The target is fructose-1,6-bisphosphatase from leotiomyceta, possibly a single domain of it.

Target sequence: MRIPKKRAIYSVNEGNSHYWEDSTKEYFNSLKHPQDDGKPYSARYIGSMVADAYRTLLYGGIFAYPADKKSPKGKLRILYECAPMAMVFENAGGQAVNSKMQRMLEVVPESIHDRSGIYLGSHDEVEKVKLFHK

Starting nanobody, numbered sequentially along the chain: QVQLVESGGGLVQAGGSLRLSCAASGRTSNIIFEGWFRQAPGKEREFVAVVELPDGIIDYAHSVKGRFTISRDNAKNTVYLQMNSLKPEDTAVYYCAVLQMGSSGEVYLYWGQGTQVTVSS

Predicted structure:
């Protein structure tokens, strides 16, 4: 299975946007309000992480569950959720990074219950996330 | 369970047209999307076209936009792919797929057996 290199679809729980860091807010704002000849990204959010991730894997885009001010480490478990999804996306030619832009599969958990934020999706879409979070 | 049966593949000259059908049967409630994917010899399976339910939102891979049209017959639970202006690089096995949400929140991905499309130059 090969994920498209890019696709203008984003998936995130917008209900948490008040608590995002400024770089994260700027990233998602850029998808909704493109400057030049671009069209805004389409929003897709089923509300089941497995379903939103599968959709993203199958026809591309970006899925995000970023860390925020309420959950500074993030909500997803590294070993049970983040790492398995990261493996699937990387094998399909996509990427997965945490909220600090580290490659998800290189994050070393301190315990089996350690948590993280995540961005996963098409290669070029994750590159765009990295540009906003320098 | 959902069963998917594709039909309509065949051999066609470059510039020609084919219409693929995918009939879905079984428990077809709570479908998230129905779509078409293809796999050329020696390549990985790739996205072609999708219709998202219930809203009917449609999207295409860039390589087929303007040439392929996806449509759905809700009464028959059948999805179609009209392929026009076919090129040799469209040669592949075409698969339909359904992503379904189960009643307990499970997610199921179903594939058909595939139908061969061969475009000769």
């Amino acid at each position: 299975m090969r994920i498209p290199k890019k696709r203008a679809i984003y998936s995130v729980n917008e209900g948490n946007s008040h608590y995002w860091e400024d770089s994260t807010k700027e990233y998602f704002n850029s998808l909704k309000h493109p400057q030049d000849d671009g069209k805004p990204y389409s929003a897709r959010y089923i509300g089941s992480m497995v379903a939103d991730a599968y959709r993203t894997l199958l026809y591309g885009g970006i899925f995000a569950y970023p860390a925020d001010k309420k959950s500074p480490k993030g909500k997803l478990r590294i070993l049970y959720e983040c790492a398995p999804m990261a493996m699937v996306f990387e094998n399909a030619g996509g990427q997965a990074v945490n909220s600090k832009m580290q490659r998800m599969l290189e994050v070393v958990p301190e315990s089996i219950h350690d948590r993280s934020g995540i961005y996963l999706g098409s290669h070029d879409e994750v590159e765009k996330v990295k540009l906003f979070h320098k | 369970q959902v069963q998917l049966v594709e039909s309509g593949g065949g051999l066609v000259q470059a510039g020609g047209s084919l219409r693929l059908s995918c009939a879905a049967s079984g428990r077809t409630s709570n479908i998230i999307f129905e779509g078409w994917f293809r796999q050329a010899p020696g390549k990985e399976r790739e996205f072609v076209a999708v219709v998202e339910l219930p809203d009917g939102i449609i999207d295409y891979a860039h390589s087929v936009k303007g040439r392929f049209t996806i449509s759905r017959d809700n009464a028959k639970n059948t999805v179609y792919l009209q392929m026009n202006s076919l090129k040799p690089e469209d040669t592949a096995v075409y698969y339909c797929a359904v992503l379904q949400m189960g009643s307990s929140g499970e997610v199921y991905l179903y594939w058909g057996q595939g139908t061969q499309v061969t475009v000769s130059s």

All structures and binding outcomes described here are computed, not measured.

## Design 1

As a result of F33L and D59E, predicted affinity increases. In CDR2, Asp59 forms a salt bridge only with target Arg7, whereas the longer Glu59 pairs with target Arg7 and Arg44 and rests against target Tyr59. In CDR1, Leu33 keeps the phenylalanine's contact with target Tyr59 but not Leu58, and binder Ile32 leaves target Ile46. The glutamate's reach plausibly outweighs the lost packing, although neither change is tested alone. Both carry forward into the incumbent, the best design so far.

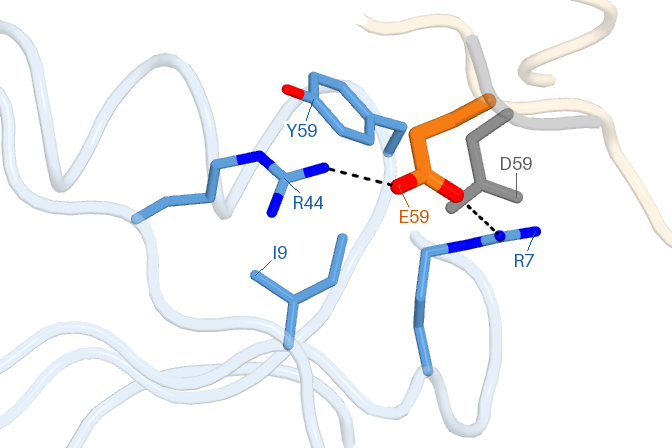
D59E is shown with target Arg7, Ile9, Arg44 and Tyr59, with the old side chain gray, the new one orange and target residues blue. These views use one predicted model apiece and draw its polar contacts as dashes; the discussion ignores those that don't recur across predictions.

## Design 2

Combining L53H and Y108H is likely an improvement in predicted binding. Neither position 53 in CDR2 nor 108 in CDR3 touches the target consistently, before or after. Binder Leu33 gains contacts with target Arg55 and Leu58, so the benefit may be indirect, but the contacts do not show how it arises. Both histidines are retained.

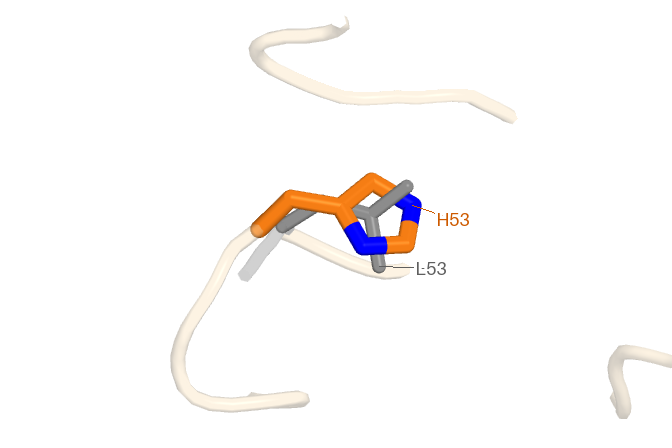
L53H is shown, with no target residue near enough to draw.

## Design 3

Applied to the incumbent, L33W with V107L strongly disfavors modelled binding. In the incumbent, Leu33 lies against target Arg55, Leu58 and Tyr59, and Val107 in CDR3 against target Val50, Ala51 and Tyr54. The variant cannot be placed reliably, so its contacts are unknown. Either larger side chain may crowd this helical surface, and neither is kept.

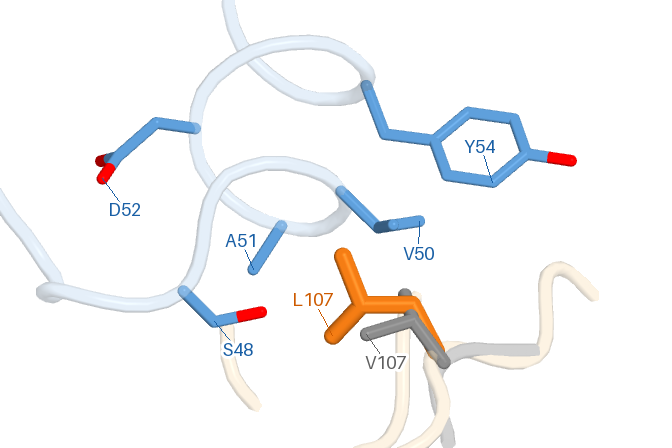
V107L is overlaid on the incumbent's pose beside target Ser48, Val50, Ala51, Asp52 and Tyr54.

## Design 4

Binding-wise, the variant with L33F and I57N is predicted to be impaired. Phe33 touches target Leu58 and Tyr59 but lacks the leucine's contact with Arg55. In CDR2, Asn57 meets target Arg44 as the isoleucine does, though it probably offers less nonpolar surface to the arginine's stem. Despite a new contact between binder Glu59 and target Ile9, the incumbent stands.

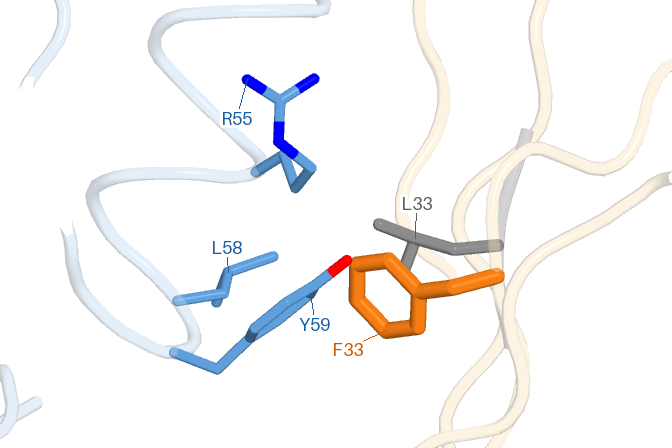
L33F is shown with target Arg55, Leu58 and Tyr59.

## Design 5

In comparison to the incumbent, the binder carrying L99Y and L109N shows a large loss of computed affinity. Both CDR3 leucines contact target Tyr54, and Leu109 also reaches target Leu58. No dependable complex emerges for the variant. A bulky ring at 99 or a polar amide at 109 could each disrupt this hydrophobic patch, and both are dropped.

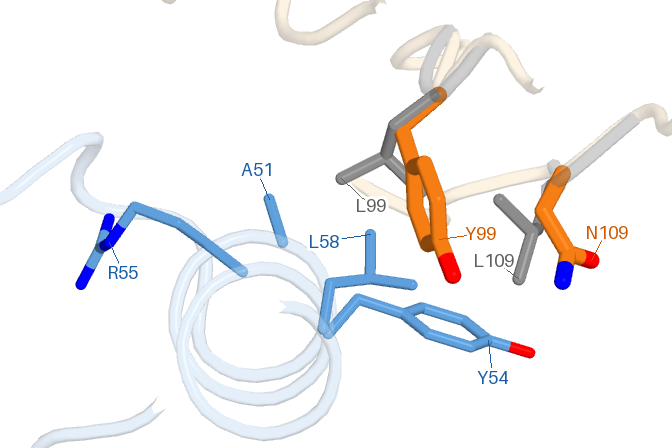
L99Y and L109N are overlaid on the incumbent's pose beside target Ala51, Tyr54, Arg55 and Leu58.

## Design 6

For L33F with E59D, the model expects binding to fall sharply. These changes reverse design 1. Here Phe33 keeps the leucine's partners, target Arg55, Leu58 and Tyr59, while Asp59 holds target Arg7 but gives up Arg44 and Tyr59. The contacts point toward the shorter acid, although the phenylalanine may also contribute. The incumbent keeps Leu33 and Glu59.

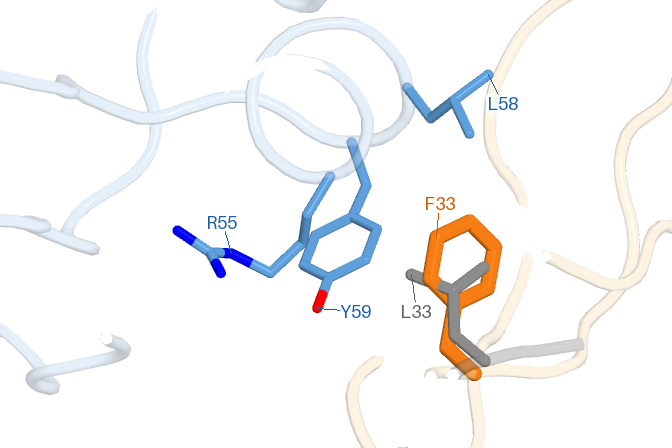
L33F is shown beside target Arg55, Leu58 and Tyr59.

## Design 7

As a result of I57P and L109V, predicted affinity decreases. Pro57 preserves the contact with target Arg44, but binder Glu52 loses its packing against that arginine. The shorter Val109 retains target Tyr54 and loses Leu58, while binder Leu99 picks up target Arg55 and Leu58. Reduced reach at 109 or proline's constraint on the CDR2 backbone may be responsible. Neither change is kept.

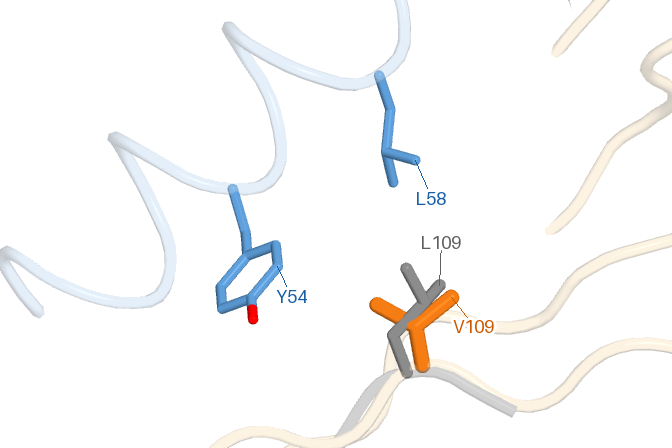
L109V is shown with target Tyr54 and Leu58.

## Design 8

Pairing V50L with E59T is likely a major setback for predicted binding. In the incumbent, CDR2 residues Val50 and Glu59 both touch target Tyr59, and the glutamate bridges target Arg7 and Arg44. The variant's placement is uncertain. Threonine cannot form those salt bridges, and leucine may crowd the tyrosine. The incumbent is unchanged.

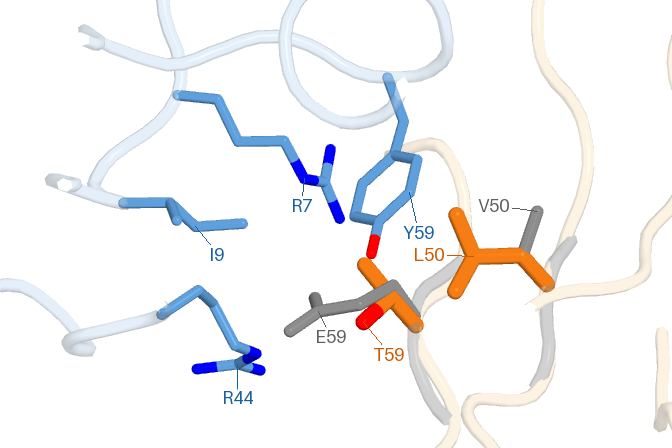
E59T and V50L are overlaid on the incumbent's pose beside target Arg7, Ile9, Arg44 and Tyr59.

## Design 9

Applied to the incumbent, E52Q with V107I is predicted to disfavor binding heavily. Glu52 in CDR2 lies against target Arg44 and Tyr59, forming a salt bridge with the first and a hydrogen bond with the second. Binder Val107 meets target Val50, Ala51 and Tyr54. With no trustworthy structure for the variant, lost charge and added bulk remain equally possible causes. Both changes are discarded.

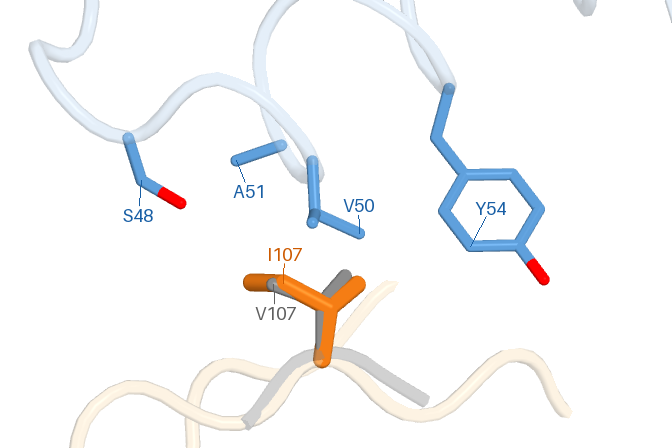
V107I is overlaid on the incumbent's pose beside target Ser48, Val50, Ala51 and Tyr54.

## Design 10

In terms of modelled binding, the variant with P54S and I57F is improved. Where Ile57 touches only target Arg44, Phe57 spreads across the target's strand residues Ile9, Ser42 and Arg44. Ser54, also in CDR2, only grazes target Arg44, while the proline has no consistent contact.

Binder Asp55 gains a salt bridge to target Arg44 as Glu59 loses its own and Glu52 loses its packing there. Binder Glu59 also trades target Tyr59 for Ile9, and framework Phe47 gains target Pro4. The broad ring may suit the strand surface, and removing proline may let the loop adjust. Both changes carry forward.

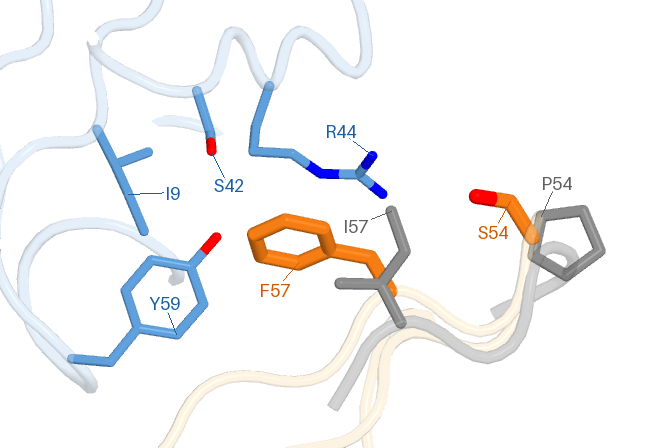
I57F and P54S are shown with target Ile9, Ser42, Arg44 and Tyr59.

## Design 11

In comparison to the incumbent, the binder carrying I32Y and F57W shows a gain in predicted affinity. Ile32 only brushes target Ile46 and Ala51, whereas Tyr32 settles against both and hydrogen-bonds to the Ala51 backbone. Trp57 keeps target Ser42 and Arg44 but loses Ile9. Binder Leu33 exchanges target Leu58 for Tyr59, and binder Glu52 and Glu59 add packing with target Arg55 and Tyr59, respectively. The tyrosine's anchoring is a plausible cause, but its effect is not isolated. Both changes are retained.

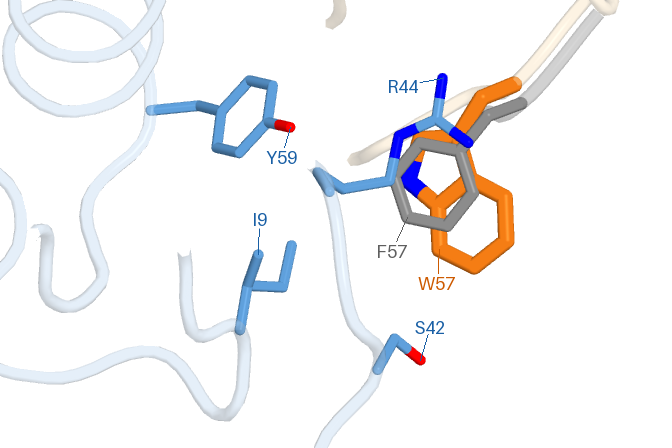
F57W is shown with target Ile9, Ser42, Arg44 and Tyr59.

## Design 12

For D55V with L99I, the model expects binding to fall steeply. In the incumbent, Asp55 in CDR2 pairs with target Arg44, and Leu99 covers target Tyr54 and Leu58. The variant yields no reliable binding geometry. Valine removes the charge, and isoleucine's branching near the backbone may fit the target helix poorly. The incumbent stands.

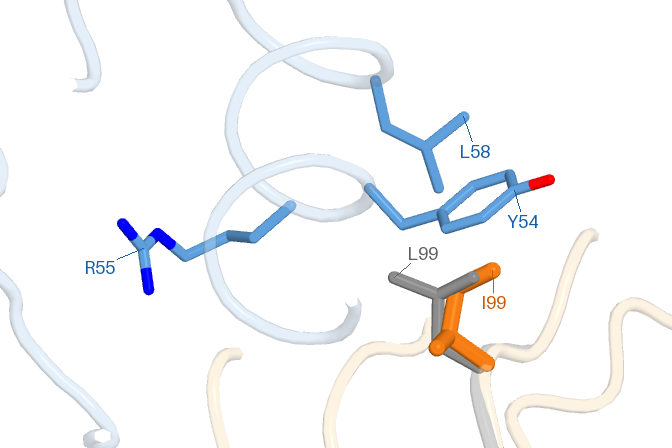
L99I is overlaid on the incumbent's pose beside target Tyr54, Arg55 and Leu58.

## Design 13

As a result of Y32W and S54M, computed affinity decreases. Trp32 retains target Ile46 and Ala51 and adds Arg55, but lacks the tyrosine's backbone hydrogen bond. Met54 loses the serine's faint contact with target Arg44, while binder Leu109 gains target Tyr54. The extra packing may fail to compensate for the missing hydrogen bond. Neither change is kept.

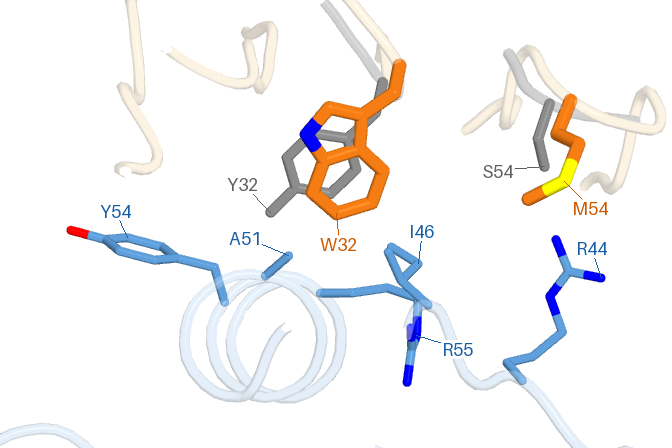
Y32W and S54M are shown with target Arg44, Ile46, Ala51, Tyr54 and Arg55.

## Design 14

Combining S54E and L99K is likely a severe setback for modelled binding. The incumbent's Ser54 scarcely meets target Arg44, while its Leu99 sits against target Tyr54 and Leu58. The variant cannot be positioned with confidence. Placing a charged lysine on that hydrophobic patch is probably costly, though the glutamate cannot be excluded as a cause. Both are dropped.

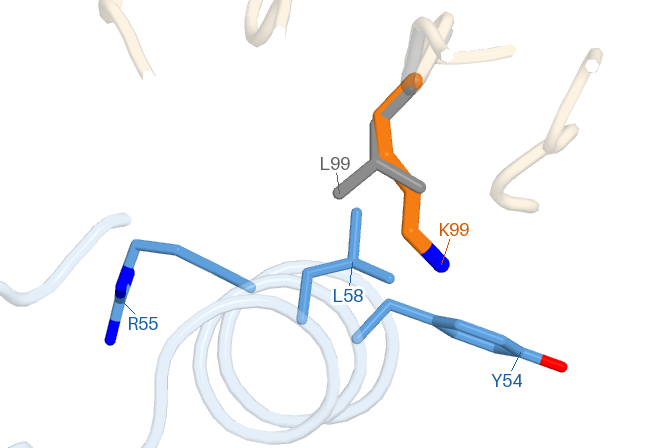
L99K is overlaid on the incumbent's pose beside target Tyr54, Arg55 and Leu58.

## Design 15

Applied to the incumbent, Y32S with W57Y strongly disfavors predicted binding. Ser32 loses the tyrosine's contacts with target Ile46 and Ala51, including the hydrogen bond. Tyr57 keeps target Ser42 and Arg44 and adds a hydrogen bond to Ser42. Binder Met101 and Leu109 gain target Ala51 and Tyr54, respectively, while binder Glu52 loses target Arg55 and binder Leu99 loses target Leu58. The lost anchor at 32 seems the likelier cause, and the incumbent remains.

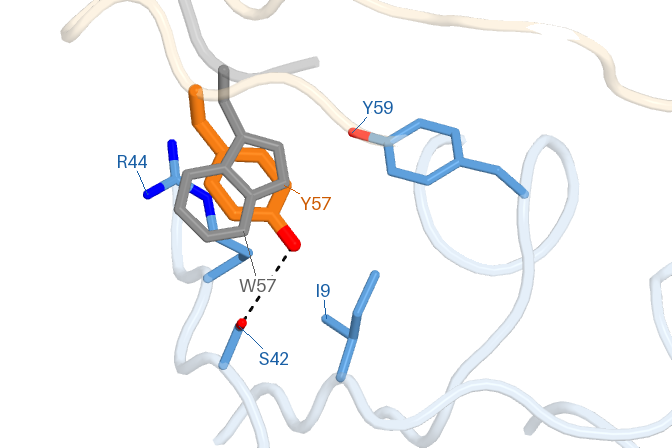
W57Y is shown with target Ile9, Ser42, Arg44 and Tyr59.

## Final design and target preferences

Design 11 is the best overall and is predicted to bind far better than the start, with a confidently modelled interface. It carries I32Y, F33L, L53H, P54S, I57W, D59E and Y108H.

Final sequence: QVQLVESGGGLVQAGGSLRLSCAASGRTSNIYLEGWFRQAPGKEREFVAVVEHSDGWIEYAHSVKGRFTISRDNAKNTVYLQMNSLKPEDTAVYYCAVLQMGSSGEVHLYWGQGTQVTVSS

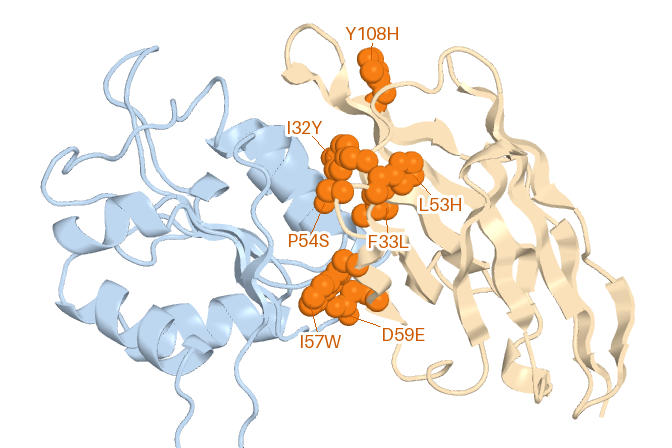
The final complex is shown with the target pale blue, the binder pale orange and side chains that differ from the start as orange spheres.

The predictions favor an acidic CDR2 facing the target's arginines, with binder Glu52 and Asp55 on target Arg44 and binder Glu59 on target Arg7. They also favor a large aromatic residue at binder position 57 over the target's strands, and a tyrosine at 32 that reaches the backbone of target Ala51.

Against the target's helical surface from Val50 to Tyr59, they favor modest aliphatic side chains: leucine at binder positions 33, 99 and 109, and valine at 50 and 107. The framework completes the interface, with Glu44 and Arg45 on target Arg2, Phe47 and the Tyr60 backbone on target Arg7, and Phe37 on target Leu58.

The predictions disfavor shortening or neutralizing the CDR2 acids, replacing binder Tyr32 with serine or tryptophan, and altering the size, branching or polarity of those aliphatic residues. Because every design makes two changes at once, each preference for a single position remains an inference.